# Side-chain recognition between a minibinder and CheW

The target is the chemotaxis protein CheW from Geobacteraceae: MRVTSRGFIVFAVKGERYGLPLQVVAEVREPSRPVPVPRAPEFLCGAMNSHGRLVAILDLASLLGCRKTTPPGTFLVLDHSTANLALWVDGVEGFATEEGEGGADPPDNDFITRVVQSDRGAFKMLALDNVLKKMEEVFKQ

The starting design is a helical minibinder of 65 residues: DLREALRGFSEIIDVMSDAFQEAIEKHGGNLDEEELEEILDEMLDDLPEEFKDFFLAVLAESKEQ

The predicted pose of the binder on its target:
Amino acid sequence: MRVTSRGFIVFAVKGERYGLPLQVVAEVREPSRPVPVPRAPEFLCGAMNSHGRLVAILDLASLLGCRKTTPPGTFLVLDHSTANLALWVDGVEGFATEEGEGGADPPDNDFITRVVQSDRGAFKMLALDNVLKKMEEVFKQ
Amino acid sequence: DLREALRGFSEIIDVMSDAFQEAIEKHGGNLDEEELEEILDEMLDDLPEEFKDFFLAVLAESKEQ
Repeated sequence: MRVTSRGFIVFAVKGERYGLPLQVVAEVREPSRPVPVPRAPEFLCGAMNSHGRLVAILDLASLLGCRKTTPPGTFLVLDHSTANLALWVDGVEGFATEEGEGGADPPDNDFITRVVQSDRGAFKMLALDNVLKKMEEVFKQ
Repeated sequence: DLREALRGFSEIIDVMSDAFQEAIEKHGGNLDEEELEEILDEMLDDLPEEFKDFFLAVLAESKEQ
């Protein structure tokens, strides 16, 4: 099937709306108390066992340069073929579909690929690859 | 050294996740702590002791999903 619009999961980080393609998110979970990772930077909240896989939990707000996420929040567990990670976000607002692929200029922000107009309003498409790159840069410091 | 060989934080997470998965599969999730530690020593050479404790803690958590 060649379909130009796909489902997205829309979530909040510090009052801003972000989204990811639904296929890269395996699960939305209530937060659990993560196991602390030795020597981890502050954005790495810990790890958990997700269905037999070790999954690291990243405070997305921290990686974006914002204040830490305030509990309870929500964990967005990424599909394991994408990464063995979960993003800790403020909350999930729901699922959305894109409406009218506009040609709006992308924000001047490395963590956003574009602004998506959807049936739930506008949201910032998270540049997941660049978030992971930022994580790696901070980890190596 | 091993960190450079593994390259990047997400690759380290993936290697650790693969080792964790293999340990569970090899023993069906009924490992005692010494057996798990032995497996991790074989798979994750030069792993500091604090990381072994970390893996054991994550494995114990599995009953709480």

The site on CheW combines strand, loop and helix. The binder's second helix runs from target Phe139 and Leu44, past Ala56 and Asn84, to Leu54 and Gly52. Its fourth helix covers the target's Val35 to Arg39 loop and Ala47 to Asn49 strand. Much of this surface is nonpolar, with charges at target Arg39, Arg53 and Glu136.

All structures and binding effects described here are computed, and none has been tested by experiment. Each step applies one or more swaps to the incumbent, the best design so far.

## 1. S10A, E50T, F51N

Together, S10A, E50T and F51N are predicted to impair binding. The swaps remove the Ser10 hydroxyl that bonds to target Glu136, the Glu50 charge that pairs with target Arg39, and the Phe51 ring that rests on target Pro38. Any of these losses could matter, but the variant cannot be placed reliably. The starting design remains the incumbent.

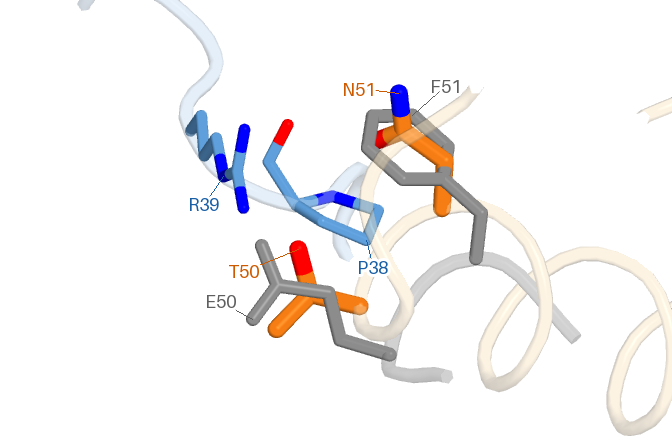
E50T and F51N, overlaid on the earlier pose, with old side chains gray, new ones orange and target Pro38 and Arg39 blue. Each close-up shows one of several predicted models, with close polar atoms joined by dashes; the description keeps to bonds found in a majority of the models.

## 2. F9D, I24V, F55K

With F9D, I24V and F55K, predicted affinity falls sharply. In the incumbent, Phe9 lies against target Leu44 and Phe139, Ile24 against target Gly52, and Phe55 against target Leu54. No dependable complex emerges, plausibly because the new charges would have to shed water to occupy nonpolar sites.

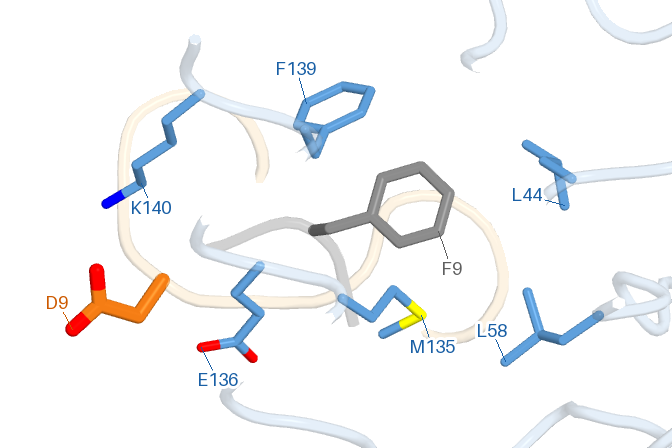
F9D, overlaid on the earlier pose, near target Leu44, Met135 and Phe139.

## 3. D14N, E50D, F51Y

The swaps D14N, E50D and F51Y are predicted to boost binding greatly, and all are carried forward. Binder Asn14 keeps the hydrogen bond to target Asn84, and the shorter Asp50 preserves the salt bridge to target Arg39. Binder Tyr51 still covers target Pro38, but also bonds to its backbone and reaches neighboring Val37.

Elsewhere, the backbone of binder Phe9 bonds to target Glu136, and binder Met16 meets target Leu54 as binder Phe54 and Phe55 ease away. The tyrosine hydroxyl is an appealing explanation, though its share is not isolated.

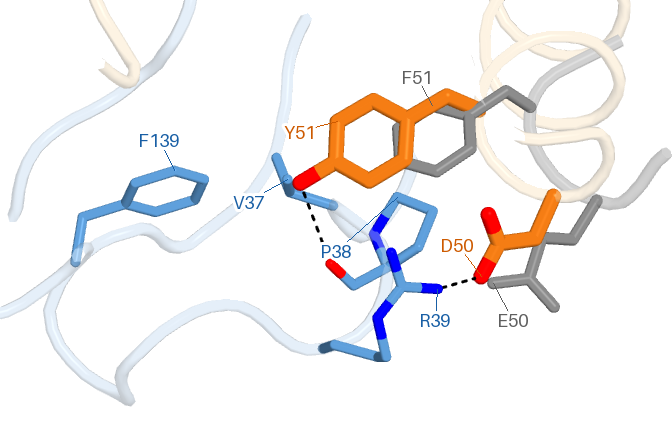
F51Y and E50D beside target Val37, Pro38 and Arg39.

## 4. R3Y, D18P, F55M

Combining R3Y, D18P and F55M is predicted to diminish binding severely. The incumbent's Arg3 and Asp18 have no lasting partner, and its Phe55 only grazes target Leu54, so direct contacts explain little. Proline, which lacks a backbone amide hydrogen, may disrupt the second helix. The variant's placement is uncertain.

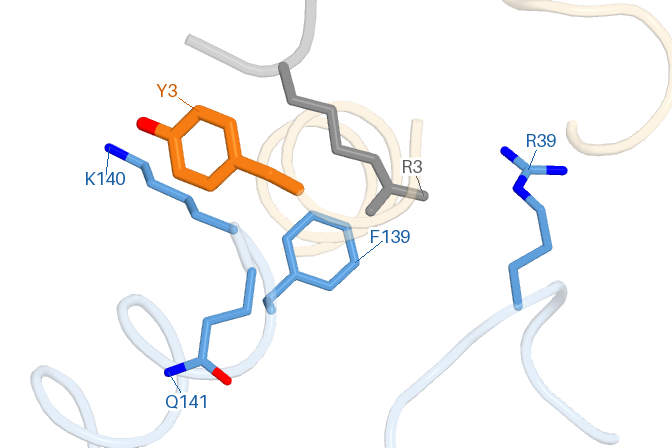
R3Y, overlaid on the earlier pose, near target Arg39, Phe139 and Lys140.

## 5. M16L

On its own, M16L is predicted to improve binding, and it joins the incumbent. Both side chains rest against target Leu54, and a salt bridge appears between binder Glu4 and target Arg39. Leucine is branched and less flexible than methionine, so it may fill the same space with less loss of freedom.

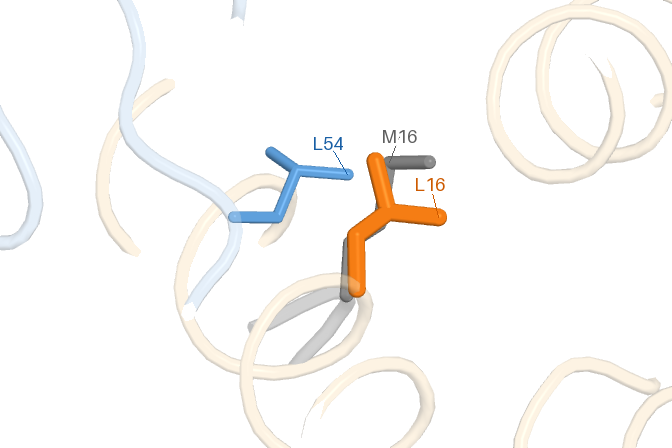
M16L beside target Leu54.

## 6. S17P

Predicted affinity falls steeply with S17P. Binder Ser17 hydrogen-bonds to the backbone of target Leu54 and fits against that residue and target Asn84. Proline removes the hydroxyl and tends to bend a helix. Either effect could explain why no convincing bound arrangement is found.

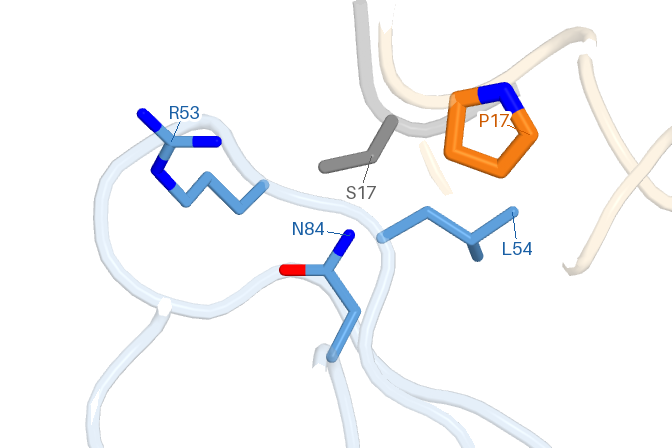
S17P beside target Arg53, Leu54 and Asn84.

## 7. F20R, Q21N, A57Y

The set F20R, Q21N and A57Y is predicted to impair binding greatly. Binder Phe20 spreads over target Asn49, Gly52, Arg53 and Leu54, while binder Gln21 bonds to that arginine and Ala57 skims target Val35. A new positive charge might repel target Arg53, and a shorter amide might miss it, but the new geometry is unresolved.

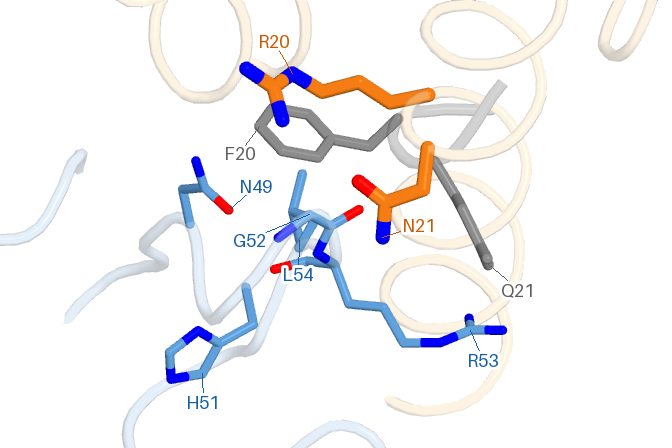
F20R and Q21N, overlaid on the earlier pose, near target Asn49, Gly52, Arg53 and Leu54.

## 8. L16P, F20Y, Y51F

L16P, F20Y and Y51F bring a large fall in predicted affinity. Proline replaces the helical leucine facing target Leu54, the ring over target Gly52 gains a hydroxyl, and the ring on target Pro38 loses one. Without a trustworthy complex, helix distortion cannot be separated from altered hydrogen bonding.

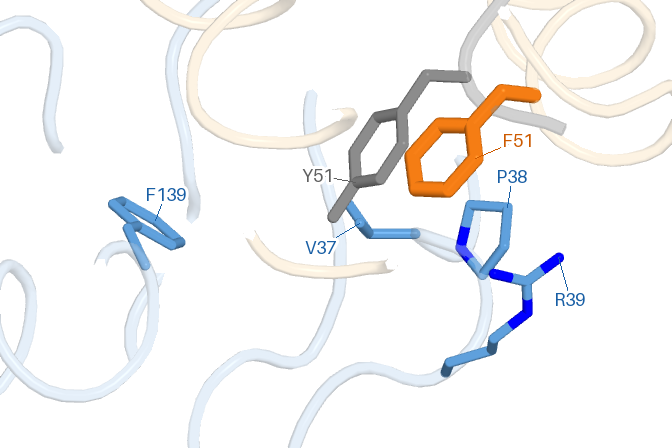
Y51F beside target Val37, Pro38 and Arg39.

## 9. E4F, I13V, P48I

E4F, I13V and P48I are predicted to diminish binding markedly. The binder loses the Glu4 charge that pairs with target Arg39 and trims Ile13, which sits on target Leu54, Ala56 and Asn84. Its Pro48 hardly meets the target but may shape a loop. The variant has no clear docking position.

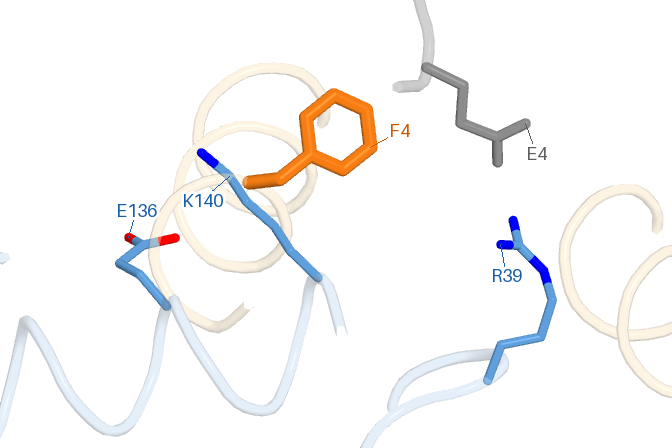
E4F, overlaid on the earlier pose, near target Arg39, Glu136 and Lys140.

## 10. G8E, L16F, D50Q

After G8E, L16F and D50Q, predicted affinity falls far below the incumbent's. The swaps put an acid near target Glu136, enlarge the side chain facing target Leu54, and neutralize the partner of target Arg39. Repulsion, crowding and a lost salt bridge are all possible causes, with no reliable structure to distinguish them.

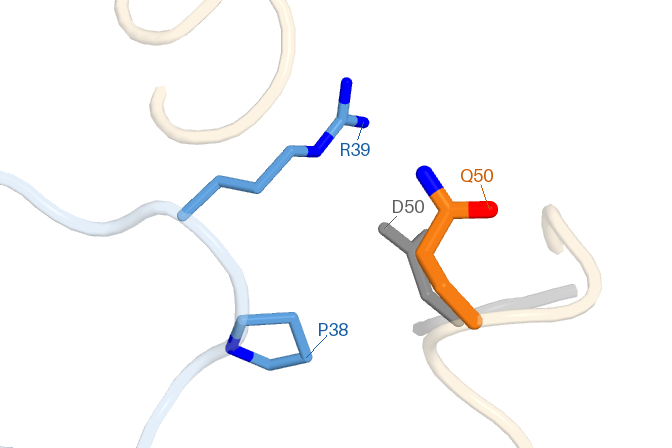
D50Q beside target Pro38 and Arg39.

## 11. G8S, S10L, S62A

Predicted affinity rises with G8S, S10L and S62A, making this variant the incumbent. Binder Leu10 gives up serine's side-chain bond to target Glu136, keeps the backbone bond, and settles against target Met135. Binder Ala62 still touches target Asn49 without bonding to it, Ser8 stays peripheral, and Glu4 loses its salt bridge. Added nonpolar contact may outweigh these polar losses, although no swap is tested alone.

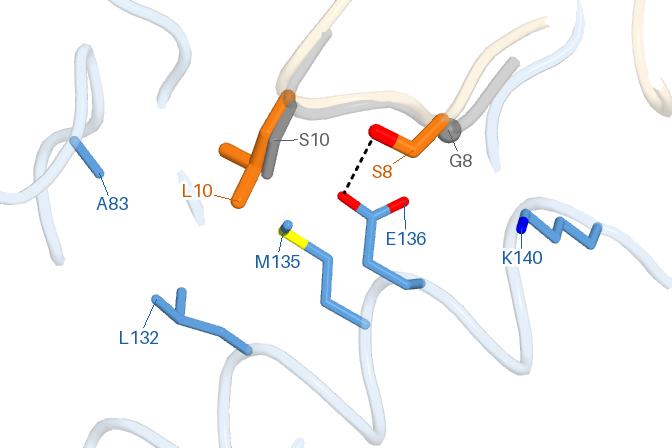
S10L and G8S near target Leu132, Met135 and Glu136.

## 12. F9M

The single swap F9M is predicted to impair binding. Binder Phe9 nests among target Val37, Leu44, Ala56, Met135 and Phe139. Methionine retains target Leu44 and Phe139 but trades the rest for Ala40 and Val138, while binder Ile13 parts from target Asn84 and binder Leu16 from target Leu54. The rigid ring apparently seats the helix better than a flexible chain does.

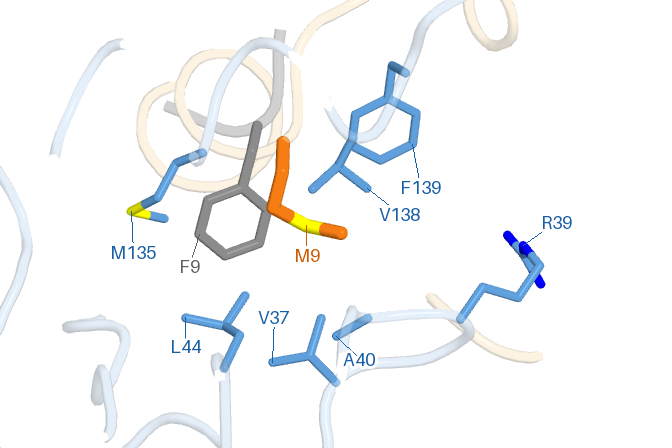
F9M among target Val37, Ala40, Leu44, Met135, Val138 and Phe139.

## 13. L16T, E61K, A62V

L16T, E61K and A62V are predicted to diminish binding greatly. Each position keeps its target partner, respectively Leu54, Val35 and Asn49, so local contacts do not explain the result. Farther away, binder Phe9 and Leu10 lose their backbone bonds to target Glu136, and binder Ile12 leaves target Phe139. New contacts along the fourth helix seem not to compensate.

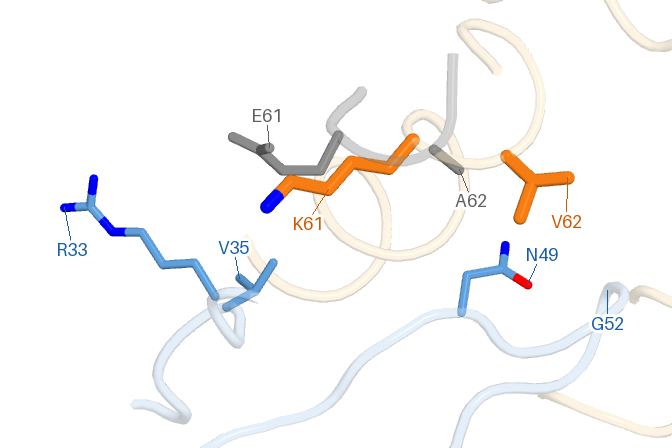
E61K and A62V near target Arg33, Val35 and Asn49.

## 14. L16N, I24Q, E61L

Predicted affinity falls heavily with L16N, I24Q and E61L. Polar amides replace the binder's hydrocarbon side chains on target Leu54 and near Gly52, while leucine replaces the glutamate on target Val35. An amide is probably a poor partner for target Leu54, though the modeled complex is too uncertain to confirm this.

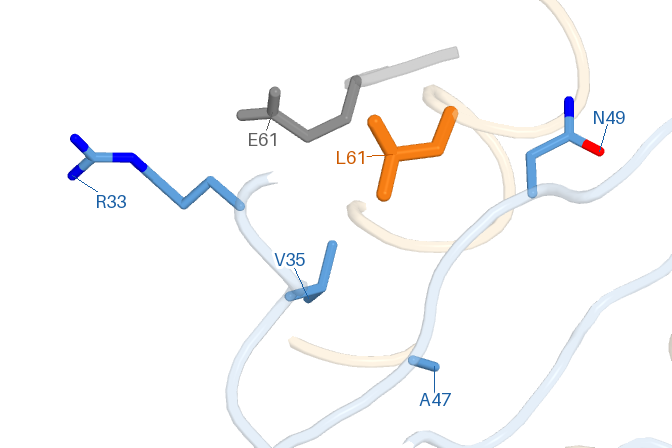
E61L near target Arg33, Val35, Ala47 and Asn49.

## 15. Y51F, A57V, A62R

The combination of Y51F, A57V and A62R is predicted to impair binding strongly. Binder Phe51 stays on target Pro38 but loses the backbone bond and exchanges target Val37 for Arg39 and Phe139. Binder Val57 gains a firmer contact with target Val35, whereas Arg62 leaves target Asn49. Binder Phe9 also disengages from target Ala56, Met135 and Glu136, suggesting a cost beyond the swapped sites.

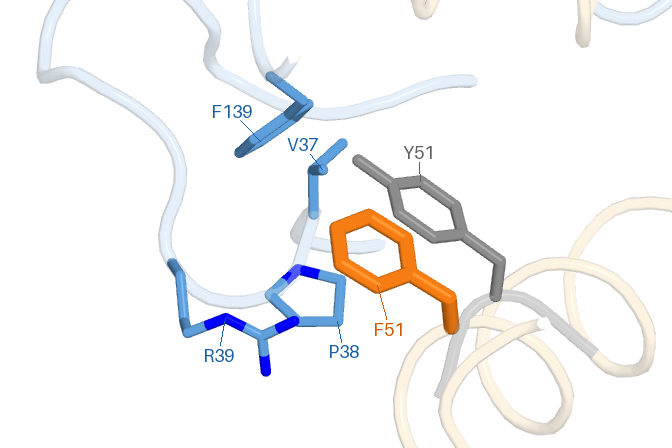
Y51F with target Val37, Pro38, Arg39 and Phe139.

## 16. S8A, L16M, A62P

With S8A, L16M and A62P, predicted affinity falls substantially. Binder Ser8 only brushes target Glu136 and Phe139, leaving little contact to lose. L16M undoes the favorable swap beside target Leu54, and proline may fray the fourth helix where it meets target Asn49. How the variant would sit is unclear.

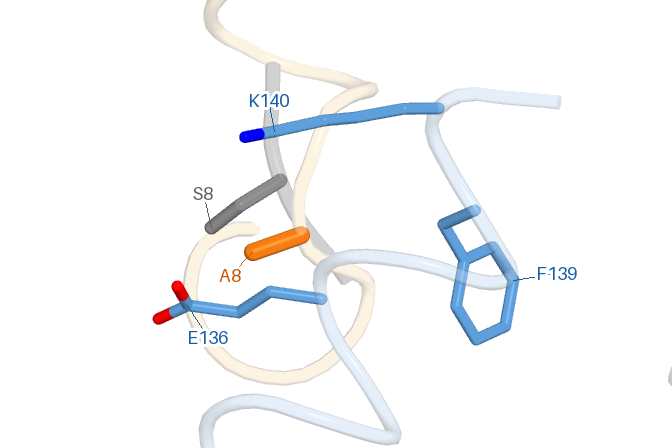
S8A near target Glu136, Phe139 and Lys140.

## 17. L16Y

L16Y alone is predicted to diminish binding severely. The incumbent's leucine fits against target Leu54, whereas tyrosine yields no well-defined complex. Since methionine is tolerated and leucine preferred, a bulky ring with a polar tip probably suits this space poorly.

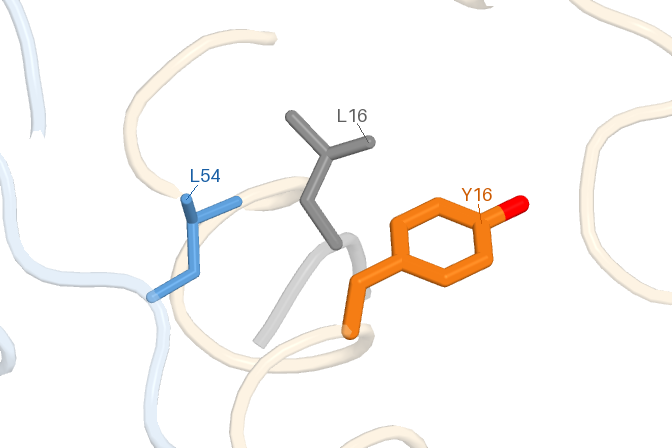
L16Y beside target Leu54.

## 18. S8Y, N14L, L16M

S8Y, N14L and L16M together are predicted to impair binding greatly. Binder Leu14 cannot keep asparagine's bond to target Asn84, and neither Tyr8 nor Met16 finds a steady partner. The whole binder shifts, gaining contacts near its amino terminus while its Phe9 leaves target Met135 and Phe139, apparently a poor exchange.

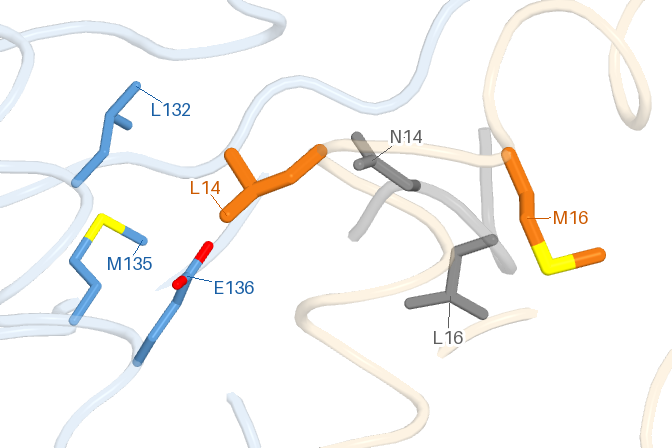
N14L and L16M near target Leu132, Met135 and Glu136, with the old binder overlaid on the new pose.

## 19. F20T, A57M, E61Q

Predicted affinity falls sharply with F20T, A57M and E61Q. The broad packing of binder Phe20 gives way to a threonine bond with the backbone of target Gly52. Binder Met57 and Gln61 lie on target Val35, and new hydrogen bonds form to target Asn49, but the binder's backbone bonds to target Glu136 disappear. The added polar contacts seem insufficient to offset these losses.

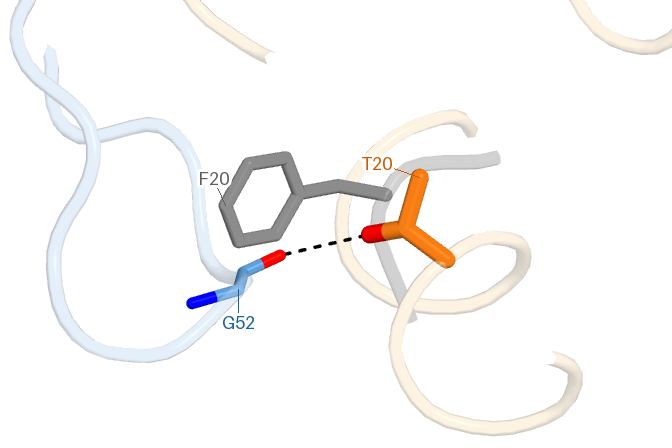
F20T beside target Gly52, with the old binder overlaid on the new pose.

## What CheW asks of a binder

The best design is the incumbent from step 11, whose predicted binding is far better than the starting design's. It carries G8S, S10L, D14N, M16L, E50D, F51Y and S62A: DLREALRSFLEIINVLSDAFQEAIEKHGGNLDEEELEEILDEMLDDLPEDYKDFFLAVLAEAKEQ

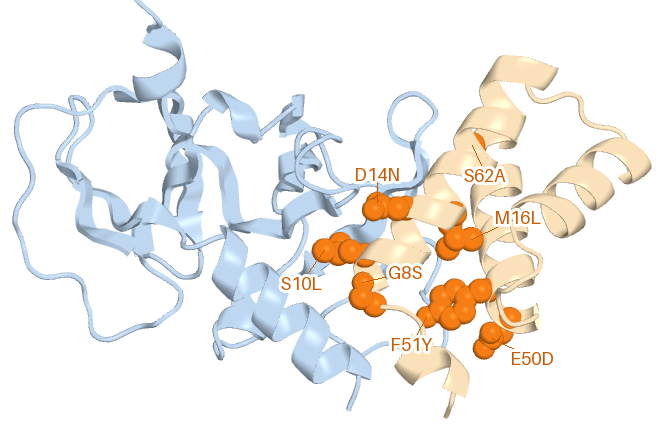
The whole final complex, with the target pale blue, the binder pale orange and side chains that differ from the start as orange spheres.

The predictions favor a closely fitted, largely nonpolar face on the binder's second helix. Single swaps give the firmest evidence: phenylalanine at position 9 for the pocket around target Leu44 and Phe139, leucine at 16 against target Leu54, and serine over proline at 17 beside that residue's backbone. Combined swaps suggest keeping binder Leu10 on target Met135, Ile13 on target Ala56, Asn14 bonded to target Asn84, and Phe20 across the target's Gly52 turn.

On the fourth helix, again from combined swaps, the predictions favor an acid at 50 for target Arg39 and tyrosine at 51 for the ring and backbone of target Pro38. A small residue at 62 fits beside target Asn49. Binder Phe54 and Val58 supply nonpolar contact around target Val35, although neither is varied.

The predictions disfavor proline within the contacting helices, charges in place of packed rings, and bulky or polar residues at position 16. They also caution against trading broad nonpolar packing for extra hydrogen bonds.